Target: the polymerase nucleotidyl transferase domain-containing protein of Candidatus Magnetominusculus xianensis, MATRSNTTSKELLLKIKELQPELKKRFSVRSIGLFGSTATGLSNEQSDVDILVELDEPTFDHYMELKFRLEEALGCDVDLVLKDTLKPRLKPIIEKEVRYG

Starting antibody Fv, numbered sequentially along each chain: VH: QVHLVQSGSELKKPGASVKVSCKASGYTYTHYLMKWVRQAPGQGLEWMGWIATKSGKPAYAQGFTGRFVFSLDTSVDTAFLEISSLKTEDTGIYYCATRFEFVIDKKSGQFVSVHVWGRGTLVTVSS VL: QSVLTQPPSASGTPGQSVNISCSGSSSNIGDNNVYWYQQLPGTAPKLLIYRNDQRPSGVPDRFSGSKSDTSASLAISGLRSEDEADYYCATQVFSEQTMLFGGGTKLTVL

Predicted complex (target, then binder):
């Protein structure tokens, strides 16, 4: 009855919430959320986890190191997207869908 | 202090191989990403790619997906660049670079980071 | 054939100002942050500007960066002889997990 996708999304959000103090201090994360098929419950085991972030200091190092830290913590591949790089056409679509931790 | 120590200059003939090392040293630190940049004589900087220091997963920029291999020896915190089947156009200075991170106060979560480049390794390939 | 285009050279006299341009596209400079590196003769590059207009600690405020649309500019005011160096713009392309360098500009201080 409860989908494995919904349960997985909830588990991922809890992990992200637990990580937020660390992510803020180490990688300057201001906000972080799930979107895409993982957030909507349509994901399968081969889907990357789509994560939307805002960084106070969006350096190459912060972005890549955050991606690696999230992959380690979540145990899956992460497609990490900076909110400020979203194309104008995509931004309202993704922001409507995102579930913040 | 933290710094990156690169191996010394190399003189090679075409067709040989070379392995350049980049050792991270200093007191307690963390770093997640080692970057590699090439500079041919009289030319600009070229991004070669990176290697994740925890997983060992490399990524190569366009043009560096063949004869160039990034690797790690985590026991001595050293990254390597190996170039096989050397060509004369491989002559240049090879830099490694990273962001070091260390914790000042565990309870407050205060940390500091610093961006460091190695001094470069000159590789000369000539007949 | 660098994707990011810089003038190959620039010059000025001590005390003057100079601007070094960096032209790209929406997919690189337009969507992403710009960095500037200074390379003094015989040395490794040093980060001069990050995140379009921010200076690391120890970089004098006579160095400034800006970005508009698909172009970026490094301004150097109050030129000094020690500013004679090569200057590179760079941009990170997050979607490709990579960086791009400009071809470099050789600055001569007369």

Every structure and binding effect described here is computed rather than measured.

## Mutant 1

Problem: What does heavy L33I/K35F do in CDR-H1?

Solution: The modelled interaction gets much weaker, and no reliable pose emerges. In the starting design, heavy Leu33 lies against target Phe60, Met64 and Phe68, while heavy Lys35 touches Phe60 and forms a salt bridge with target Asp61. Phenylalanine cannot supply that charge, and isoleucine branches differently from leucine, so either mutation could be responsible.

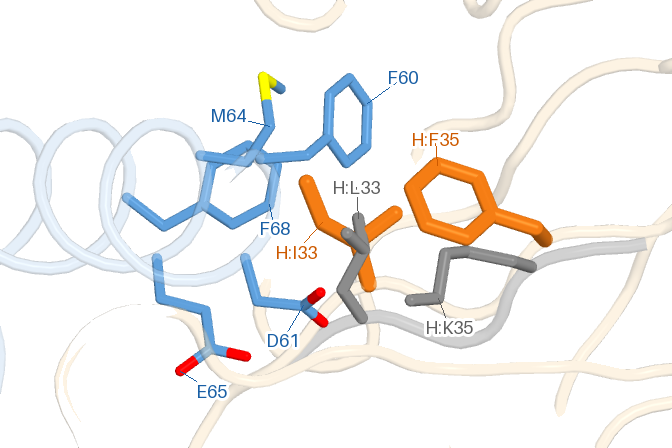
Heavy L33I/K35F overlaid on the earlier pose near target Phe60, Asp61, Met64 and Phe68, with old side chains gray, new ones orange and target residues blue. Dashes in these pictures mark polar contacts in a single prediction; only those that persist from model to model count as bonds in the text.

## Mutant 2

Problem: How does heavy W50D, in CDR-H2, fare?

Solution: It is a far poorer predicted binder and cannot be placed with confidence. Heavy Trp50 covers target Phe60, Met64 and Phe68. Aspartate probably fails because a charge is costly to bury against these nonpolar side chains.

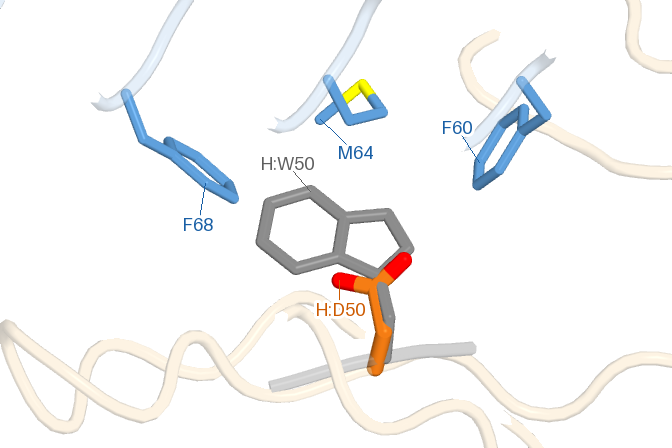
Heavy W50D overlaid on the earlier pose, beside target Phe60, Met64 and Phe68.

## Mutant 3

Problem: What follows from heavy A52S in CDR-H2 with light F94V in CDR-L3?

Solution: The pair is far inferior by the score, with no dependable pose. Heavy Ala52 touches target Phe68. Light Phe94 rests on target Tyr63 and Leu82, and its backbone hydrogen-bonds to Tyr63. Serine adds polarity and valine removes bulk, and either might spoil a hydrophobic contact.

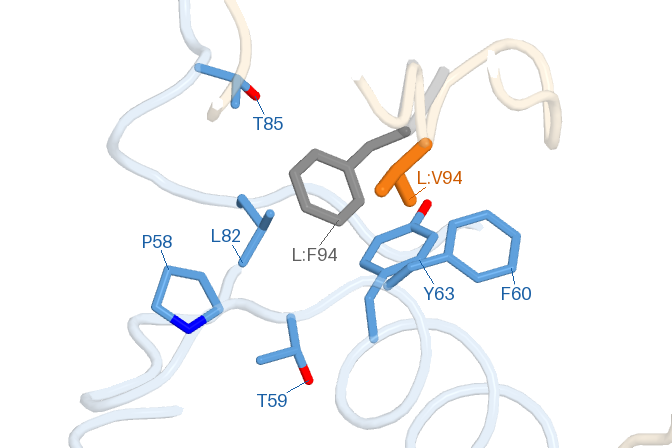
Light F94V overlaid on the earlier pose, near target Phe60, Tyr63 and Leu82.

## Mutant 4

Problem: How does heavy K35H in CDR-H1 combine with light Q97W in CDR-L3?

Solution: The modelled interaction gets weaker, and the pose is uncertain. Histidine, shorter and mostly neutral, is unlikely to reproduce the salt bridge from heavy Lys35 to target Asp61. Tryptophan may also be too bulky where light Gln97 meets target Met64 and Lys67.

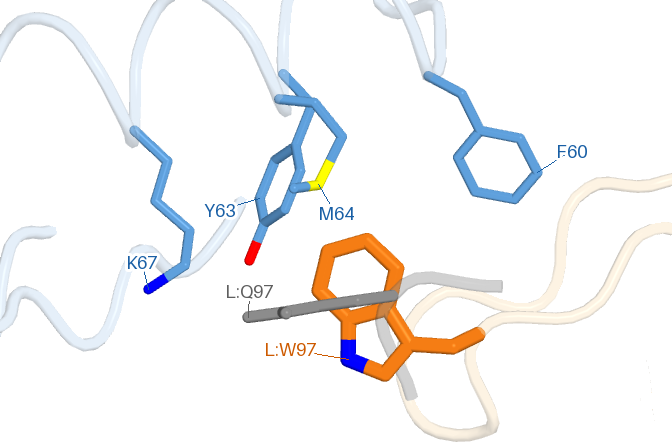
Light Q97W with target Tyr63, Met64 and Lys67.

## Mutant 5

Problem: What happens with heavy F111Y in CDR-H3 and light T98S in CDR-L3?

Solution: This is a better predicted binder, and it becomes the incumbent. Heavy Tyr111 lies along target Lys25 and Arg26 as phenylalanine did, and light Ser98, like threonine, only grazes target Phe60. The visible change is at heavy Tyr32, which stops packing against Arg26, meets target Phe68 and Arg69, and hydrogen-bonds to Glu72. That rearrangement may help, but neither mutation can be credited alone.

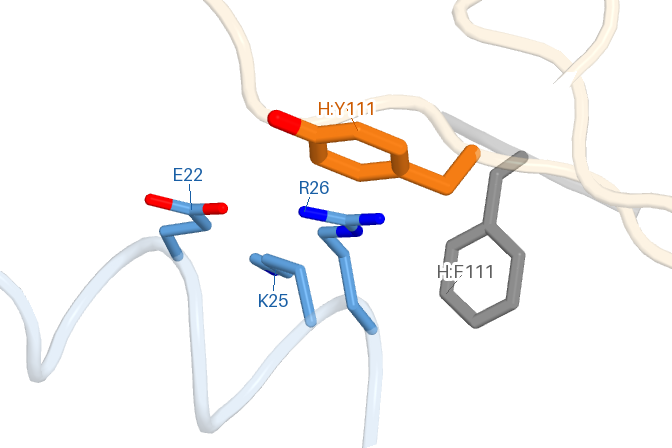
Heavy F111Y with target Glu22, Lys25 and Arg26.

## Mutant 6

Problem: What comes of heavy R99E in CDR-H3 with light Y50R in the framework?

Solution: Predicted binding is much weaker, and no trustworthy pose is found. Heavy Arg99 sits against target Asp61 and Glu65, forming a salt bridge with the latter, so glutamate would probably be repelled. Light Tyr50 only brushes target Glu57 and Thr59, although its replacement may contribute too.

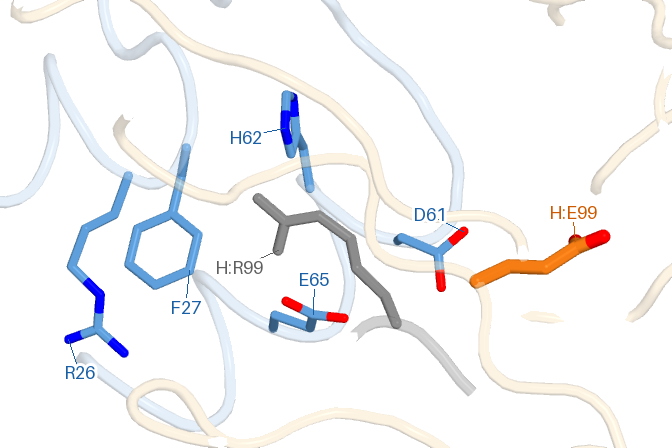
Heavy R99E overlaid on the earlier pose, near target Asp61, His62 and Glu65.

## Mutant 7

Problem: What is the effect of heavy Y32F in CDR-H1?

Solution: The mutant is inferior to the incumbent by the score. Heavy Tyr32 hydrogen-bonds to target Arg26 and Glu72 and packs against Glu65, Phe68 and Arg69. Lacking the hydroxyl, phenylalanine makes neither bond and lies against just Arg26 and Glu65. Its shorter reach along the target helix is a plausible cause.

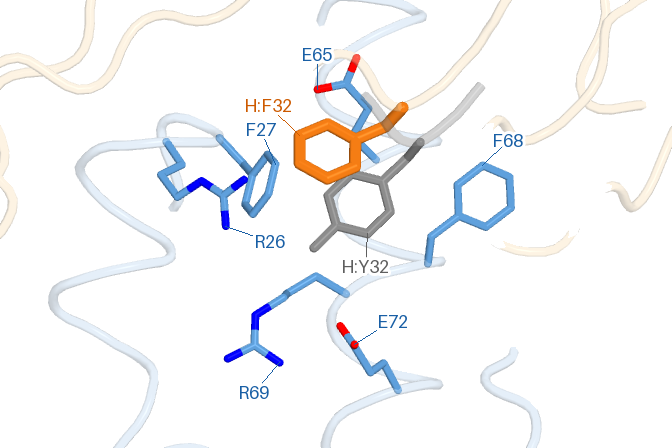
Heavy Y32F with target Arg26, Glu65, Phe68, Arg69 and Glu72.

## Mutant 8

Problem: What about heavy Y32F/Y111N, spanning CDR-H1 and CDR-H3?

Solution: The modelled interaction gets far weaker, leaving no convincing pose. Besides losing the heavy Tyr32 hydroxyl, this mutant gives up the ring that lies on target Lys25 and Arg26. Since Y32F alone costs less, asparagine appears to add to the damage, perhaps by covering those long side chains poorly.

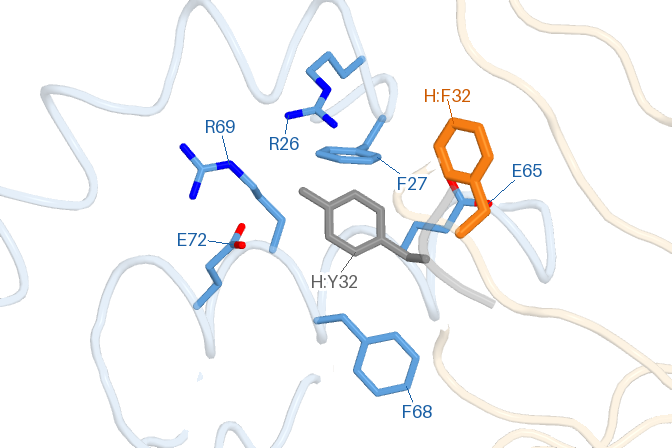
Heavy Y32F overlaid on the earlier pose, near target Arg26, Glu65 and Glu72.

## Mutant 9

Problem: How does heavy Y32M/W50Y, in CDR-H1 and CDR-H2, compare?

Solution: It is a much poorer predicted binder. Heavy Met32 merely skims target Glu65, losing tyrosine's hydrogen bonds and packing. Heavy Tyr50 keeps tryptophan's contacts with target Met64 and Phe68 and adds Phe60, while heavy Lys54 gains a salt bridge to target Glu72. The lost ring at position 32 is the likelier cause, though it is not isolated here.

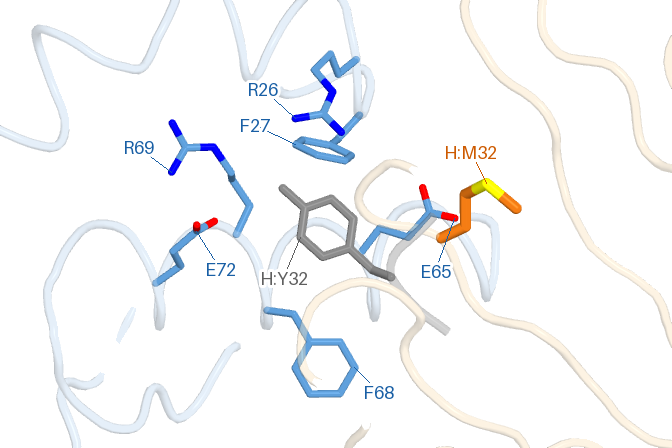
Heavy Y32M with target Arg26, Glu65, Phe68, Arg69 and Glu72.

## Mutant 10

Problem: What does light S98V do in CDR-L3?

Solution: The modelled interaction gets weaker. Serine and valine both make only glancing contact with target Phe60, so the contacts do not explain the result.

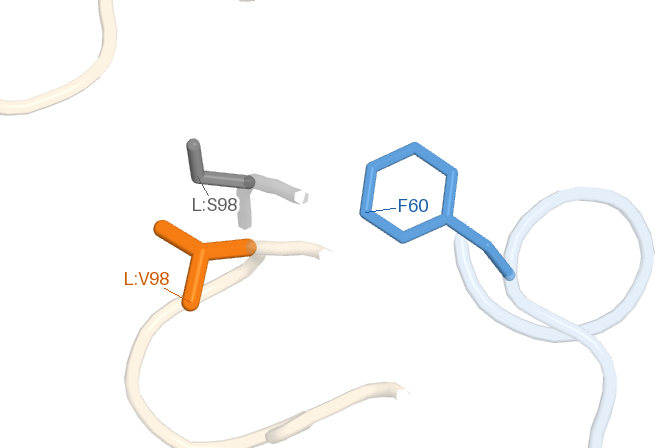
Light S98V beside target Phe60.

## Mutant 11

Problem: What results from heavy Y111H in CDR-H3 with light Q97Y in CDR-L3?

Solution: By the score, this pair is inferior. Heavy His111 keeps target Arg26 but loses Lys25. Light Tyr97 adds target Tyr63 to glutamine's contacts with Met64 and Lys67. Meanwhile heavy Tyr32 lets go of target Arg69 and Glu72, and light Phe94 leaves target Thr59. These losses may outweigh the gain.

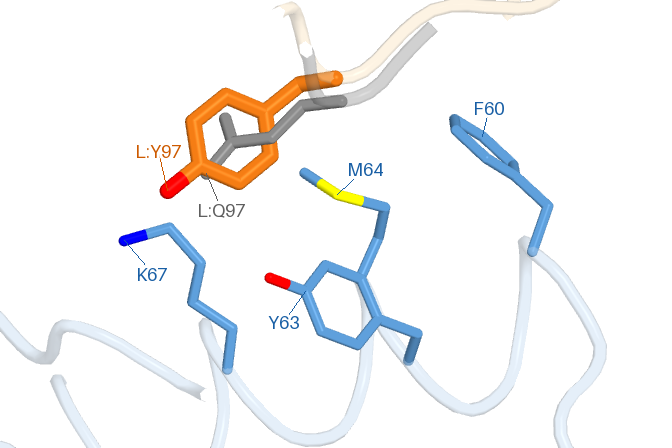
Light Q97Y with target Tyr63, Met64 and Lys67.

## Mutant 12

Problem: How does heavy W50V in CDR-H2 fare with light F94I in CDR-L3?

Solution: The modelled interaction gets stronger, and both mutations pass into the new incumbent. Heavy Val50 touches target Phe60 and Phe68, where tryptophan touched Met64 and Phe68. Light Ile94 keeps target Tyr63 but loses Thr59 and Leu82. Heavy Lys57 now meets target Phe68 and forms a salt bridge with Glu71, while heavy Tyr32 trades target Phe68, Arg69 and Glu72 for packing on Arg26. Smaller side chains that remain hydrophobic may let the surfaces settle differently, but their separate effects are unknown.

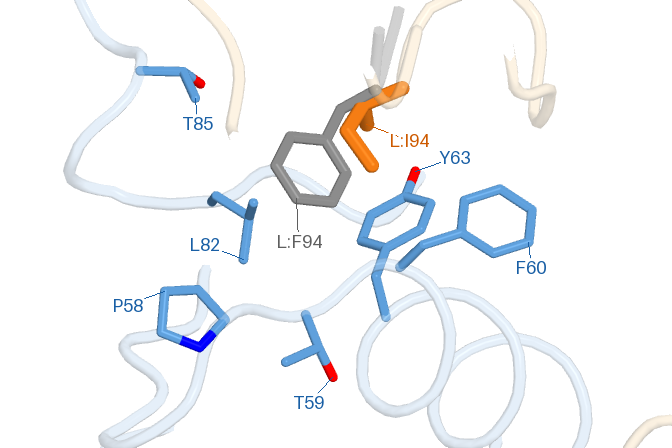
Light F94I with target Thr59, Phe60, Tyr63 and Leu82.

## Mutant 13

Problem: What is the effect of light M99I in CDR-L3?

Solution: Predicted binding is essentially unchanged, so the incumbent stays. Both hydrophobic side chains rest on target Phe60. Heavy Arg99 gains a salt bridge to target Asp61, while light Asn33 and Tyr35 lose hydrogen bonds to the target backbone. Such changes may roughly cancel.

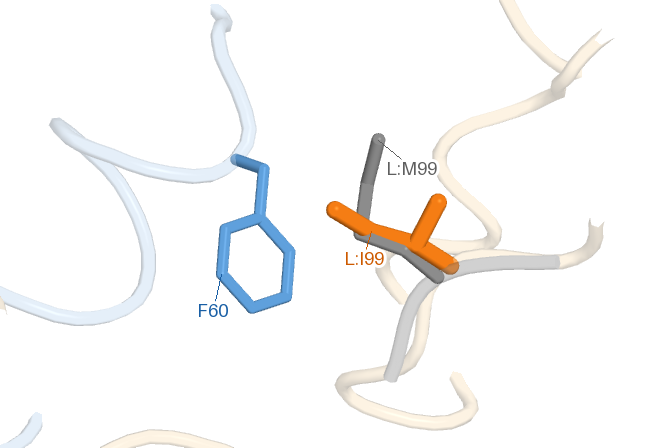
Light M99I beside target Phe60.

## Mutant 14

Problem: What happens with heavy Y32W in CDR-H1?

Solution: It is superior by the score and takes over as the incumbent. Heavy Tyr32 had been hydrogen-bonding to target Arg26 and packing against Arg26, Phe27 and Glu65. Tryptophan gives up Arg26, keeps Phe27 and Glu65, and extends to Arg69 and Glu72, while heavy Glu101 now packs against Arg26. Taken with the phenylalanine and methionine mutants, this suggests that reach matters here more than a hydroxyl as such.

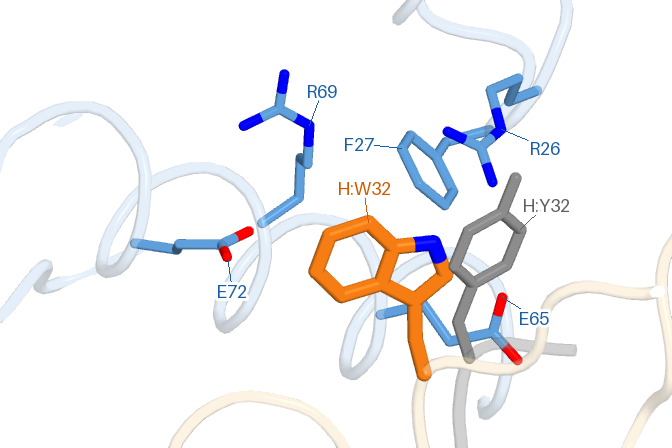
Heavy Y32W with target Arg26, Phe27, Glu65, Arg69 and Glu72.

## Mutant 15

Problem: What follows from heavy S108D in CDR-H3 with light R51H in CDR-L2?

Solution: The modelled interaction stays about level, and neither mutation is kept. Heavy Asp108, like serine, hardly reaches target Lys25, so its charge finds no salt bridge. Light His51 keeps arginine's contact with target Glu57 and exchanges Thr59 for Pro58. Both positions seem fairly tolerant.

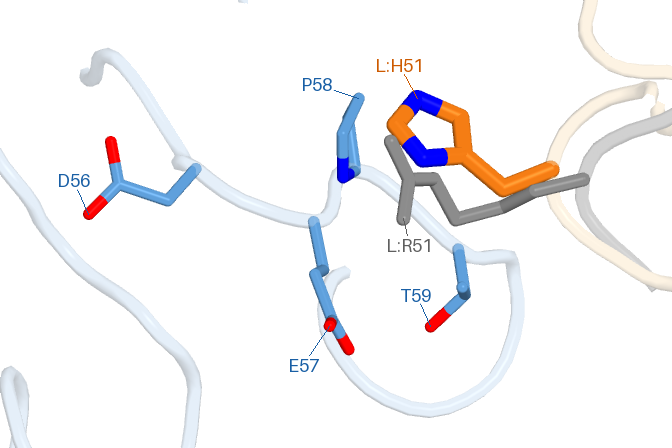
Light R51H with target Glu57, Pro58 and Thr59.

## Mutant 16

Problem: How does heavy L33Y, in CDR-H1, compare?

Solution: It is a far poorer predicted binder. Tyrosine retains leucine's contacts with target Met64, Glu65 and Phe68, adds Phe60 and Asp61, and hydrogen-bonds to Asp61. However, heavy Val50 loses target Phe60, heavy Glu101 stops packing against target Arg26, and light Gln92 loses its hydrogen bond to the backbone of target Pro58. The ring may crowd its neighbours, so added contacts need not mean a better fit.

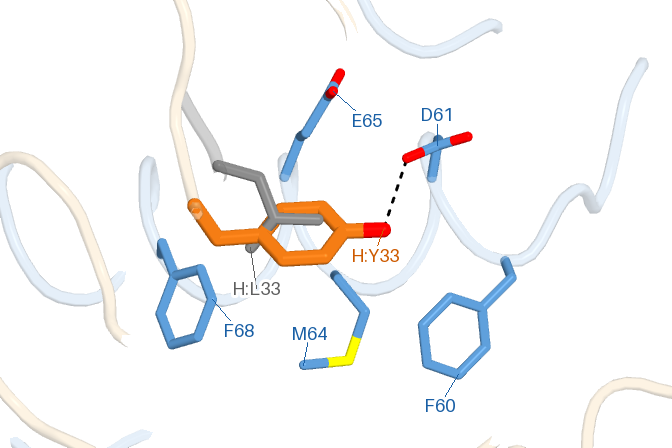
Heavy L33Y with target Phe60, Asp61, Met64, Glu65 and Phe68.

## Mutant 17

Problem: What does heavy R99D do in CDR-H3?

Solution: The modelled interaction gets much weaker. Arginine's salt bridge to target Glu65 disappears, and aspartate scarcely reaches Asp61. The pose shifts, and heavy Trp32 comes away from target Phe27, Glu65 and Arg69. As with glutamate earlier, an acid facing acidic target residues is the likely problem, and here no second mutation clouds the result.

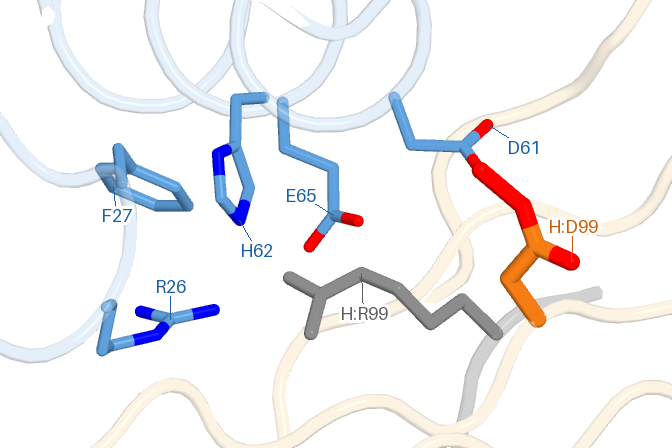
Heavy R99D with target Asp61, His62 and Glu65.

## What this target wants

The best design is mutant 14, carrying heavy Y32W/W50V/F111Y and light F94I/T98S. It is a far better predicted binder than the start, with a moderately confident modelled interface.

Final sequence: VH: QVHLVQSGSELKKPGASVKVSCKASGYTYTHWLMKWVRQAPGQGLEWMGVIATKSGKPAYAQGFTGRFVFSLDTSVDTAFLEISSLKTEDTGIYYCATRFEFVIDKKSGQYVSVHVWGRGTLVTVSS VL: QSVLTQPPSASGTPGQSVNISCSGSSSNIGDNNVYWYQQLPGTAPKLLIYRNDQRPSGVPDRFSGSKSDTSASLAISGLRSEDEADYYCATQVISEQSMLFGGGTKLTVL

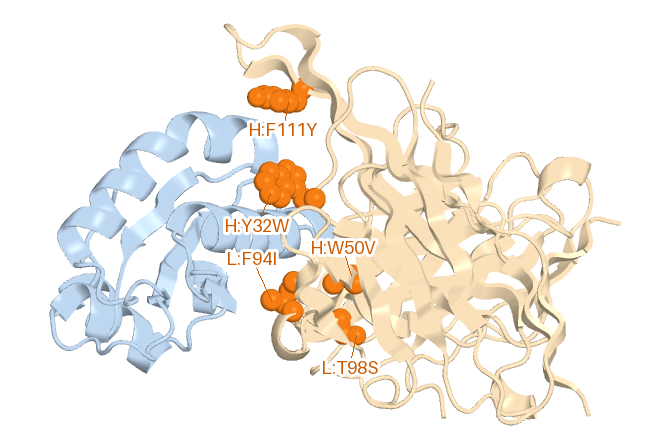
The whole final complex, with the target pale blue, the binder pale orange and side chains that differ from the start as orange spheres.

The predictions favor hydrophobic cover for the helical face bearing target Phe60, Tyr63, Met64 and Phe68. Heavy Leu33, Trp47, Val50 and Ala52 provide it, together with light Ile94 and Met99, where isoleucine does about as well as methionine. Light Asn33, Tyr35 and Gln92 add hydrogen bonds to the target backbone at Pro58 and Phe60.

They also favor positive charges opposite the target's acids: heavy Lys35 at Asp61, heavy Arg99 at Glu65, and heavy Lys57 at Glu71 and Asp77. Target Arg26 pairs with heavy Glu101. Large aromatic side chains suit heavy 32, where tryptophan reaches from target Phe27 to Glu72, and heavy 111, where tyrosine lies on target Lys25 and Arg26.

The clearest things to avoid, on these predictions, are aspartate at heavy 50 or 99, tyrosine at heavy 33, phenylalanine at heavy 32 and valine at light 98. Replacing heavy Lys35, shrinking heavy 111 or putting a large ring at light 97 also looks unfavorable, though each was tested only alongside another mutation.